User: The target is a DUF1508 domain-containing protein from Apibacter.

Target sequence: MIYPRNNKKFYFEIDKNEDNLFYFQLKDEEGNIYLERGAYTYKTNCKHGIKSVIRNSKNRERFIIKQASNKKWTCSLTAGNGRAIAFTPYFKTKFRIEKFVEDLPRKVHLAKFSDKTKRIPQWTINN

Starting minibinder: MAFDFDRDPDLRSIAHEAWVRSGGEGPRARLSDVEVVLSRLPPELYEKYYRRLMADPAFRAFIR

Co-folded model of the target and the binder:
């Protein structure tokens, strides 16, 4: 058995809910979610949100780990004005969220784009 | 339809924006700030999303 290539694919995916509010998710090809934000009335704002994530993820200081009211741990990625632009899933321990966040800048850097609200798929998605 | 506050990016975004408006300090947000954030949605969605948030015990515990 040969070693699998370390070429896992990541995507920023835009979709909309049943009320036509847009959201984005940074996902892998298995459907695991790494970062997300929603409640966008307009798709253009959702696209700007993705660009903001790409820009701000280069600054480790923009990842704010906190314990939520449900005692689980999560991380917000923030812009320069302190506003949250994306969120991670929740984890039971601080250690787990710290490890999860450590690799997020790499995933963001590698990510391609997909807009599930269009009839024409984003053909630049490998696989 | 089952409600899942932690898995719904729209509801989570609303809650976090309200928390930022409340000063971003401590674990809770003011209900008045949630109402401000909801007022930014199309008006027909205000009551629907308010009800969805208030139906979640975790969200109710998040409000001060």
């Amino acid at each position: 058995m040969i070693y699998p290539r370390n070429n896992k694919k990541f995507y920023f995916e835009i979709d909309k809910n049943e009320d036509n509010l847009f959201y984005f998710q940074l996902k892998d090809e298995e459907g695991n979610i790494y970062l997300e934000r929603g409640a966008y009335t307009y798709k253009t704002n959702c696209k700007h949100g993705i660009k903001s994530v790409i820009r701000n993820s280069k600054n480790r200081e923009r990842f704010i780990i906190k314990q939520a009211s449900n005692k689980k741990w999560t991380c917000s990625l923030t812009a320069g004005n302190g506003r949250a632009i994306a969120f991670t899933p929740y984890f039971k321990t601080k250690f787990r969220i710290e490890k999860f966040v450590e690799d997020l800048p790499r995933k963001v850097h590698l990510a391609k784009f997909s807009d599930k609200t269009k009839r024409i798929p984003q053909w630049t998605i490998n696989n | 339809m089952a409600f899942d506050f932690d898995r719904d990016p729209d509801l989570r975004s609303i809650a976090h924006e309200a928390w930022v408006r409340s000063g971003g300090e401590g674990p809770r947000a003011r209900l008045s700030d949630v109402e401000v954030v909801l007022s930014r949605l199309p008006p027909e969605l205000y009551e629907k999303y308010y009800r969805r948030l208030m139906a979640d015990p975790a969200f109710r515990a998040f409000i001060r």

Model: All structures and outcomes here are model predictions, not experimental results.

User: The first mutant changes the binder's first helix with Pro9Ile and Asp10Ser. Pro9 touches the target's Tyr23, while Asp10 hydrogen-bonds to its Asn17 and Ala39 backbone. How would you describe the impact on binding?

Model: Positive, by prediction, so this becomes the current lead. Ser10 keeps both hydrogen bonds, and Ile9 reaches the target's Gln25, Glu36 and Arg37 as well as Tyr23. Broader packing may help, though neither mutation is tested alone.

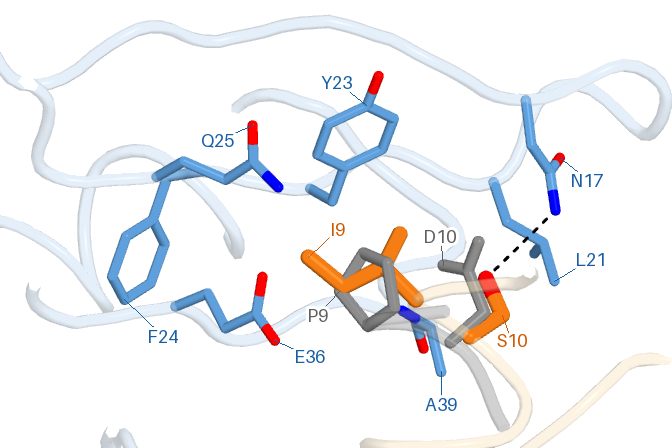
Pro9Ile and Asp10Ser near the target's Asn17, Tyr23 and Ala39, with old side chains gray, new ones orange and target residues blue. Each close-up shows one of several predicted models, with close polar atoms joined by dashes; only those that persist from model to model count as bonds in the text.

User: Take Asp8Gly, Arg12Lys, Ser13Thr and Leu41Tyr. Asp8 lies near the target's Glu18, Arg12 pairs with its Glu36, Arg12 and Ser13 touch its Phe87, and Leu41 meets its Leu21. Gain, loss or wash?

Model: A large predicted loss. Lys12 keeps the salt bridge, but both it and Thr13 leave the target's Phe87, and Tyr41 trades Leu21 for Ala39. Giving up those hydrophobic partners could explain it.

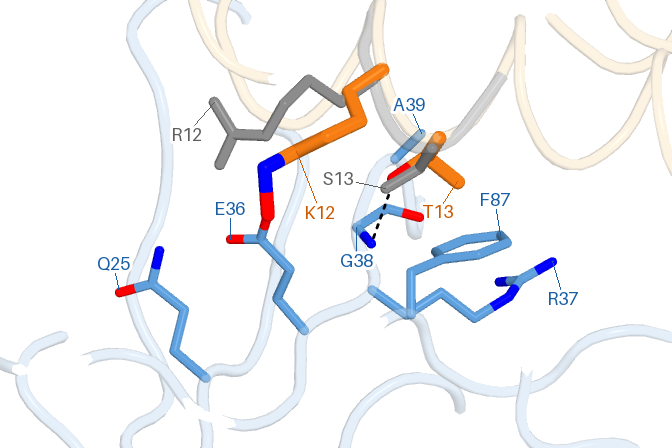
Ser13Thr and Arg12Lys beside the target's Glu36, Gly38 and Phe87.

User: With Arg28Asn and Pro42Ser, both in loops, is the binder tighter or looser than the current lead? Arg28 has no lasting partner, and Pro42 rests against the target's Thr41.

Model: Neither; predicted affinity is about the same, so the current lead stays. Asn28 grazes the target's Ser69, and Ser42 lets go of Thr41, a contact that seems dispensable.

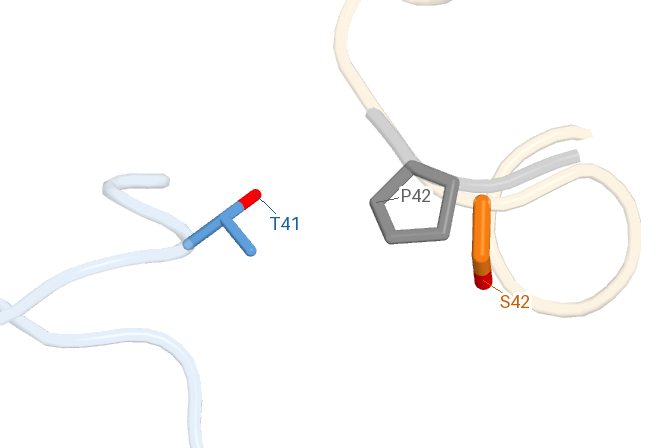
Pro42Ser beside the target's Thr41.

User: Should His16Trp, Trp19Asp, Leu45Trp and Arg52Lys count as a gain-of-binding mutant? His16 meets the target's Ser76 and Phe87, Trp19 covers its Lys66, Gln67, Ala68 and Thr74, Leu45 touches its Asp19 and Leu21, and Arg52 pairs with its Glu18.

Model: No, it is predicted to lose a great deal. Trp16 spreads widely but drops the hydrogen bond to the target's Ser76. Asp19 in the binder has only a salt bridge to Lys66, Trp45 leaves Leu21, and Lys52 only brushes Glu18 and Asp19. An exposed ion pair probably cannot replace a broad aromatic contact, though any of these mutations could contribute.

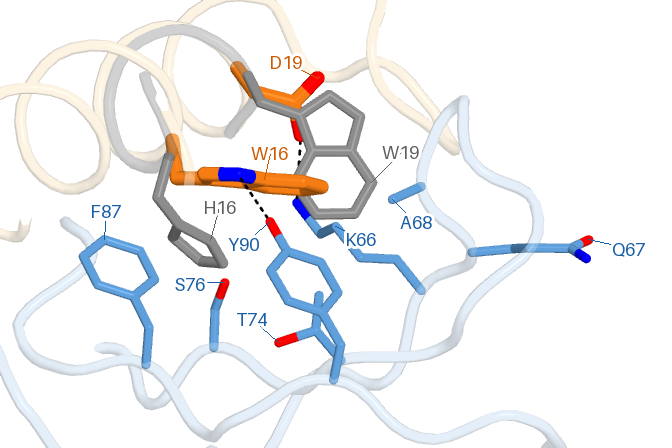
His16Trp and Trp19Asp near the target's Lys66, Thr74, Ser76 and Phe87.

User: What is the impact of Asp8Ser, Ile9Pro, Ser10Asn and Asp56His? Asp8 is near the target's Glu18, Ile9 spans its Tyr23, Gln25, Glu36 and Arg37, Ser10 bonds to its Asn17 and Ala39, and Asp56 is free.

Model: Negligible, the predictions suggest, and nothing carries forward. Pro9 retains only the target's Tyr23, Asn10 bonds to the backbone at Leu21 and Ala39, and Ser8 and His56 have no partners. Lost packing and relieved repulsion may cancel.

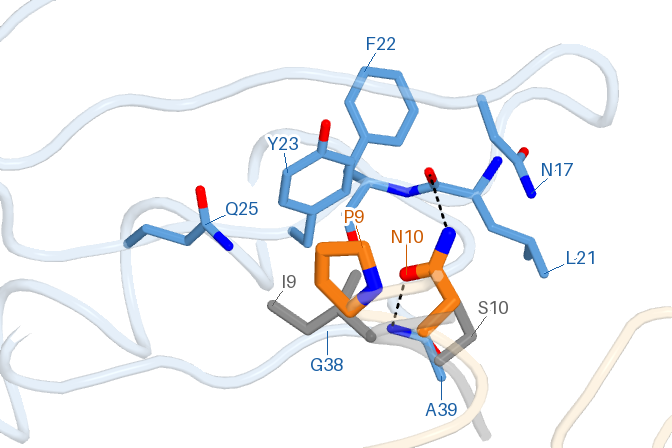
Ser10Asn and Ile9Pro near the target's Leu21, Tyr23 and Ala39.

User: Ile14Asp and Val20Thr replace first-helix residues that touch the target's Ala39 and Ala84, respectively. Gain, loss or wash?

Model: A heavy loss in the model. Both contacts vanish and the binder docks differently. The target's alanines offer only methyl side chains, which likely suit nonpolar neighbors and cannot repay the cost of stripping water from an aspartate.

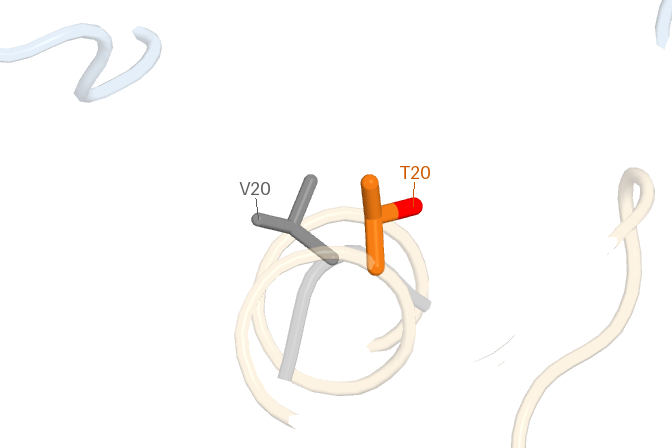
Val20Thr, with the old binder overlaid on the new pose and no target residue near enough to draw.

User: Consider Asp4Ser, Asp6Glu, Asp8Ser and Glu35Lys. Asp8 sits near the target's Glu18, and the others make no lasting contact. Tighter or looser?

Model: Tighter, as predicted, and this is now the current lead. None of the new residues holds the target, so direct contacts don't explain it. Less negative charge may ease repulsion from the target's Glu18, but Asp8Ser also appeared in a neutral mutant and cannot take the credit alone.

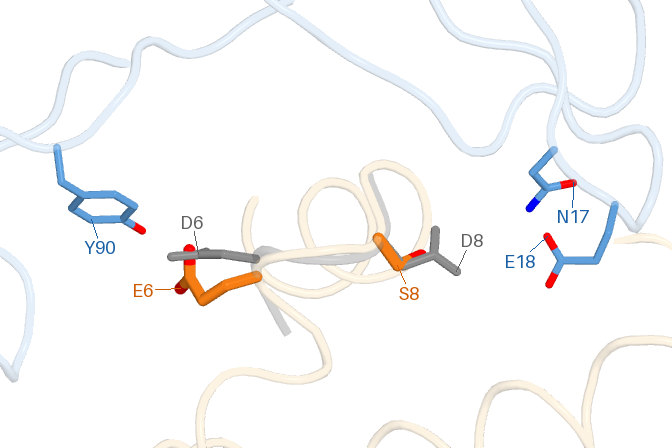
Asp8Ser and Asp6Glu with the target's Asn17, Glu18 and Tyr90.

User: Is Ser10Asn with Pro42Phe a gain-of-binding mutant? Ser10 meets the target's Asn17 and Ala39, and Pro42 its Thr41.

Model: No, predicted binding falls sharply. Asn10 keeps both partners, while Phe42 lies against the target's Leu21 and Ala39. The binder moves, Ile9 leaves the target's Tyr23 and Gln25, and Arg12 loses its salt bridge. Since Asn10 was tolerated in another combination, the bulky phenylalanine is the likelier cause.

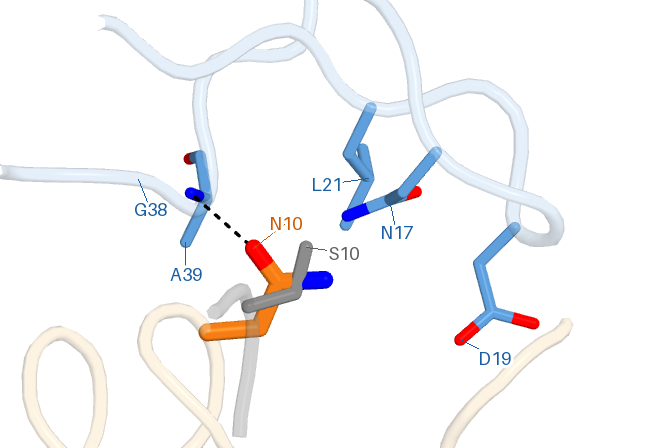
Ser10Asn near the target's Asn17, Leu21 and Ala39.

User: Asp33Ser changes a second-helix residue with no partner, and Pro42Ser changes the proline at the target's Thr41. What is their impact?

Model: Most likely negligible in the model, so the current lead stands. Neither serine holds the target, although the binder's Arg40 gains backbone bonds to Gly38 and Ala39 while nearing the like-charged Arg37. Again, a small residue seems acceptable at position 42.

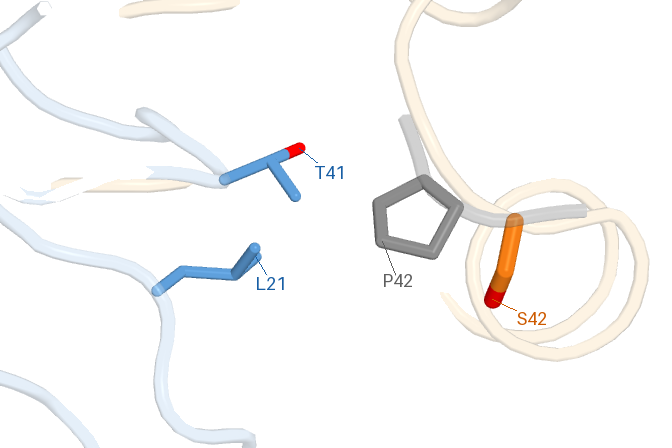
Pro42Ser with the target's Leu21 and Thr41.

User: Glu25Lys and Ala58Gly alter a loop and the fourth helix, neither residue in regular contact with the target. Gain, loss or wash?

Model: A predicted wash, and neither is kept. The replacements also stay clear of the target, which probably explains the indifference.

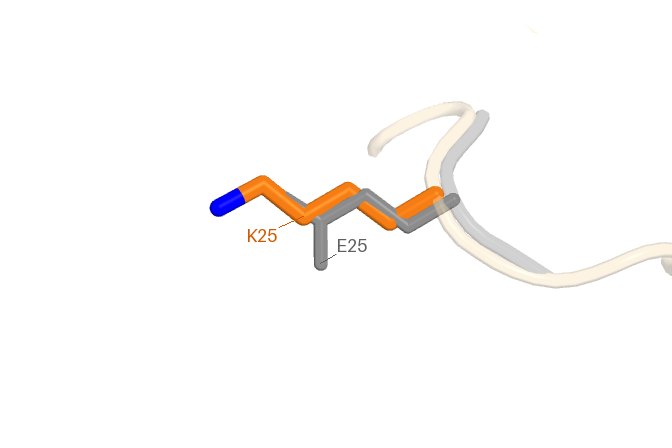
Glu25Lys, with no target residue close enough to show.

User: Does His16Tyr with Leu45Arg bind tighter or looser? His16 hydrogen-bonds to the target's Ser76 and touches its Phe87, while Leu45 meets its Asp19 and Leu21.

Model: Much looser, by prediction. Tyr16 leaves the target's Ser76 for Arg83 and Ala84, and Arg45 pairs with Asp19 but abandons Leu21. The binder slides, breaking Arg12's salt bridge. As with tryptophan, a larger ring at position 16 may fit poorly, but both mutants also replace Leu45.

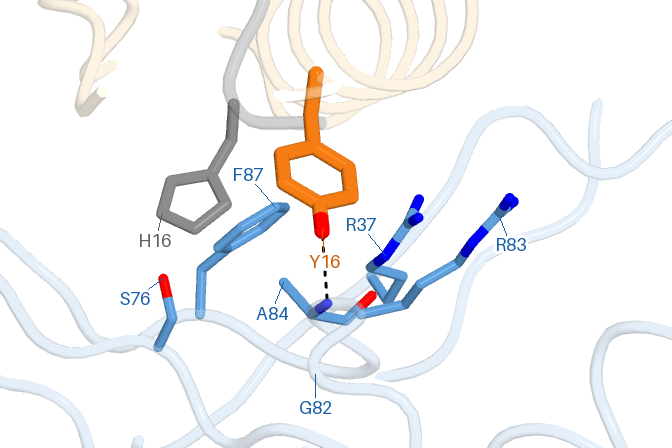
His16Tyr near the target's Ser76, Arg83, Ala84 and Phe87.

User: Do Arg12Ile, Pro27Leu, Arg40Val and Leu41Val gain binding? Arg12 engages the target's Glu36 and Phe87, Pro27 touches its Ser69, Arg40 lies near its Arg83, and Leu41 meets its Leu21.

Model: No, they are predicted to lose badly. The model cannot place this binder reliably, so its contacts are unknown. Isoleucine cannot form Arg12's salt bridge and valine has less reach than Leu41, both plausible costs.

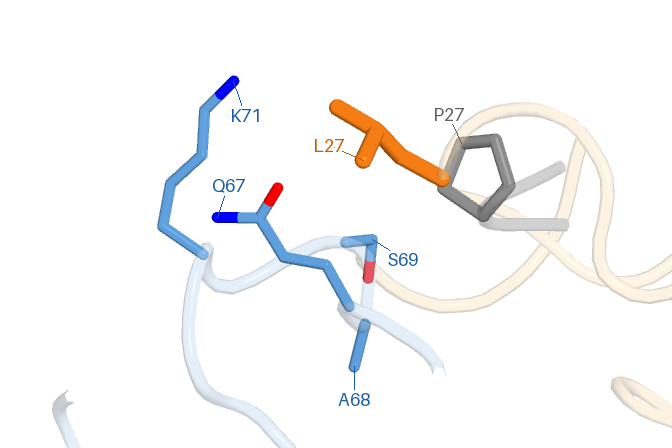
Pro27Leu near the target's Gln67, Ala68 and Ser69.

User: What impact do Glu25Lys and Ser32Glu have? Neither original residue holds the target.

Model: Little or none is predicted, and the current lead remains. Neither new side chain finds a partner. The binder's Pro27 gains a backbone hydrogen bond with the target's Ser69, with no evident benefit.

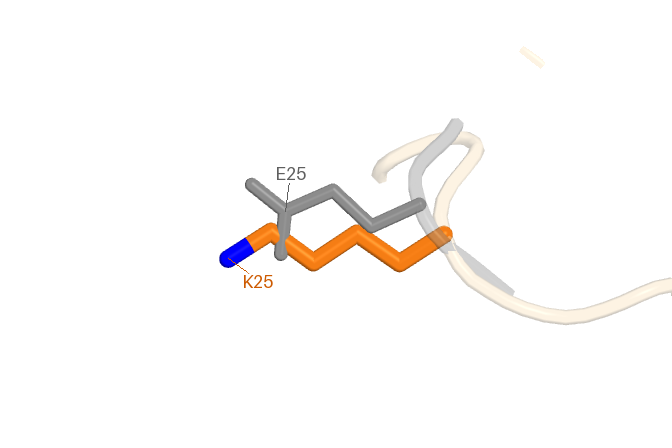
Glu25Lys, shown with no target residue within drawing range.

User: Take Ile9Ala, Ser10Leu, His16Asp and Tyr49Phe. Ile9 spans the target's patch around Tyr23, Ser10 bonds to its Asn17, His16 to its Ser76, and Tyr49 to its Asn17 and Asp19. Gain, loss or wash?

Model: A steep computed loss. Ala9 touches only the target's Glu36, and Asp16 scarcely reaches Ser76. Leu10 and Phe49 still make contact but lack hydrogen-bonding side chains. The binder also repositions and Arg12 leaves Glu36. Stripping Asn17 of its polar partners probably contributes.

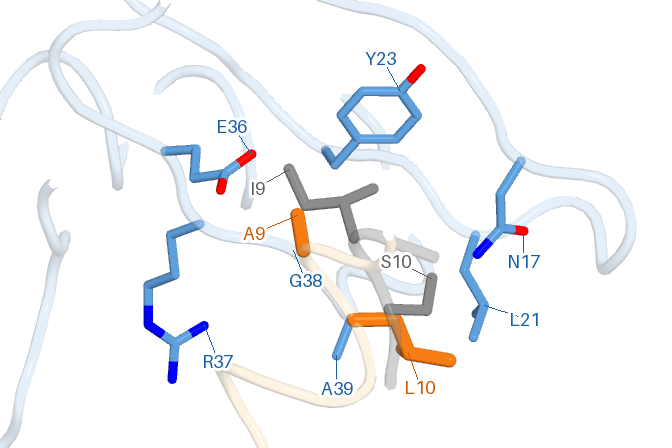
Ile9Ala and Ser10Leu near the target's Asn17, Tyr23, Glu36 and Ala39.

User: Are Arg12His, Glu17Lys, Leu41Ile and Tyr49Lys together tighter or looser? Arg12 pairs with the target's Glu36, Glu17 with its Arg37 and Arg83, Leu41 touches its Leu21, and Tyr49 bonds to its Asn17 and Asp19.

Model: Far looser, by prediction, with no trustworthy docking arrangement. Lys17 would put a positive charge beside the target's arginines, a plausible cause, but the other mutations also disturb interface residues.

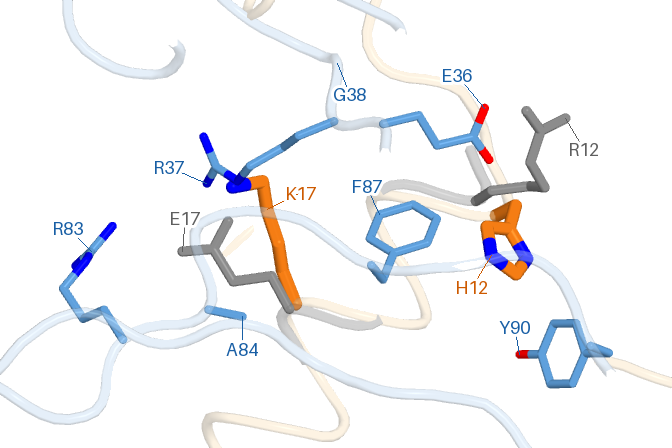
Arg12His and Glu17Lys overlaid on the earlier design's pose, near the target's Glu36, Arg37 and Arg83.

User: Should Arg12Leu, Val20Thr, Arg21Ala and Asp56Ser count as gain-of-binding? Arg12 meets the target's Glu36 and Phe87, Val20 touches its Ala84, and the others are unengaged.

Model: No, predicted binding drops. Leu12 only skims the target's Glu36, so the missing salt bridge is a likely cost. Thr20 keeps Ala84 and bonds to Lys66, while Ala21 and Ser56 stay free. This milder loss hints that Ile14Asp did more harm than Val20Thr when those were paired.

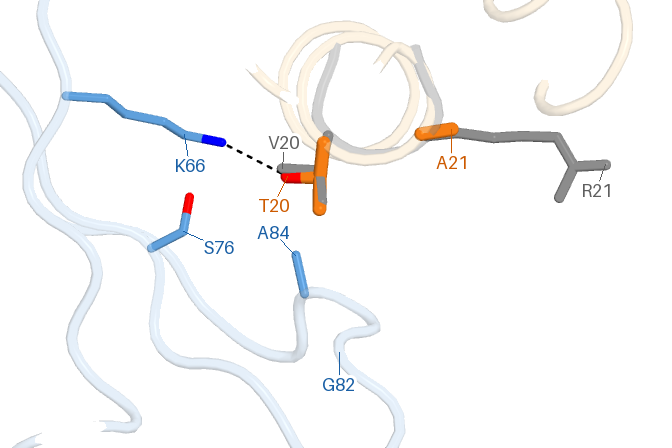
Val20Thr and Arg21Ala near the target's Lys66 and Ala84.

User: What is the impact of Ser10Asn, Ile14Gln, Pro42Met and Lys48Glu? Ser10 bonds to the target's Asn17, Ile14 touches its Ala39, Pro42 its Thr41, and Lys48 pairs with its Asp19.

Model: Strongly negative in the model, which finds no dependable fit. Glu48 would face the target's acidic Asp19, and position 14 again turns polar. Either could hurt, as could extra bulk at position 42.

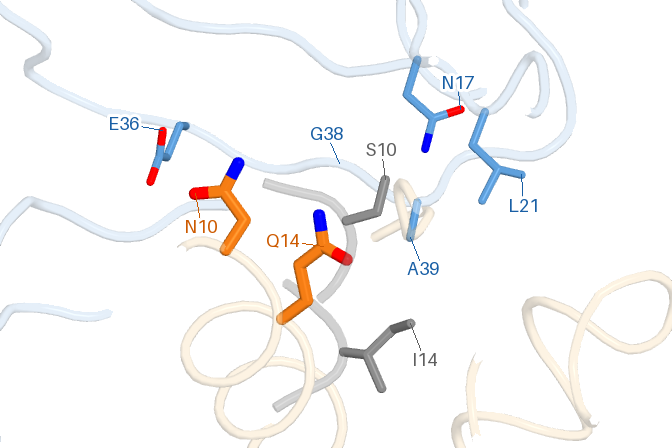
Ser10Asn and Ile14Gln overlaid on the earlier design's pose, near the target's Asn17 and Ala39.

User: Consider Ile9Tyr, Arg12His, Ser13Leu and Pro27His. Ile9 covers the target's Tyr23 patch, Arg12 pairs with its Glu36, Ser13 bonds to its Gly38 backbone and touches its Phe87, and Pro27 meets its Ser69. Gain, loss or wash?

Model: A predicted loss. Tyr9 bonds to the target's Gln25 and Glu36, and His27 to its Ala68 backbone. However, His12 hardly reaches Glu36, Leu13 loses the Gly38 hydrogen bond, and the binder's Ser10 and Ile14 lift off Ala39. The new bonds apparently fail to offset a less snugly seated helix.

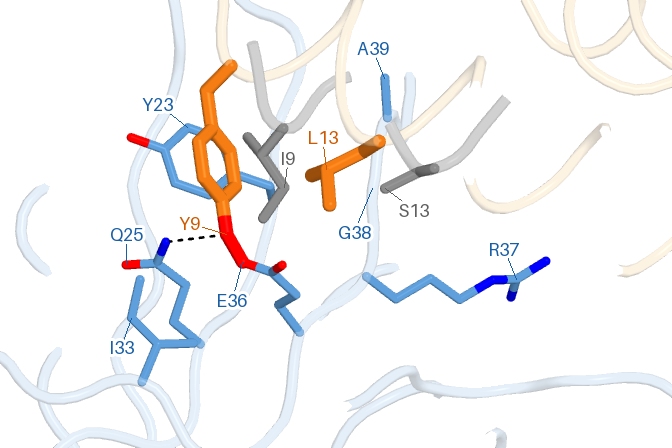
Ile9Tyr and Ser13Leu near the target's Tyr23, Gln25, Glu36 and Gly38.

User: Which design is best overall, and what does this target want?

Model: The current lead carries Pro9Ile, Asp10Ser, Asp4Ser, Asp6Glu, Asp8Ser and Glu35Lys. It is predicted to bind far better than the start, with a confidently modelled interface.

Final sequence: MAFSFERSISLRSIAHEAWVRSGGEGPRARLSDVKVVLSRLPPELYEKYYRRLMADPAFRAFIR

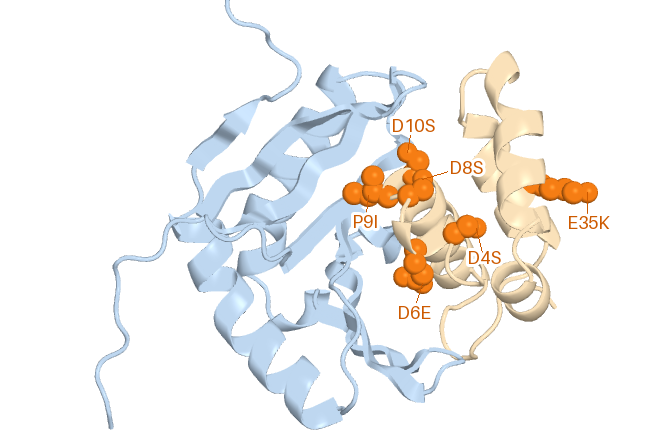
The final complex, with the target pale blue, the binder pale orange and side chains that differ from the start as orange spheres.

The predictions favor a first helix seated closely on the target's strands, though grouped mutations leave individual contributions uncertain. Nonpolar Ile9, Ile14 and Trp19 cover the target's Tyr23, Ala39 and Lys66 regions, respectively. Small, polar Ser10 and Ser13 bond to its Asn17 and Gly38 backbone, and compact His16 fits its Ser76 and Phe87. Arg12 supplies a long, positive side chain for the target's Glu36, while Glu17 answers its Arg37 and Arg83.

Nearby, the predictions favor leucines at binder positions 41 and 45 against the target's Leu21, Tyr49's hydroxyl at its Asn17 and Asp19, and positive Lys48 and Arg52 facing its Asp19 and Glu18. They argue against replacing Arg12, making position 14 polar, adding bulk at positions 13, 16 or 42, and placing like charges opposite the target's charged patches.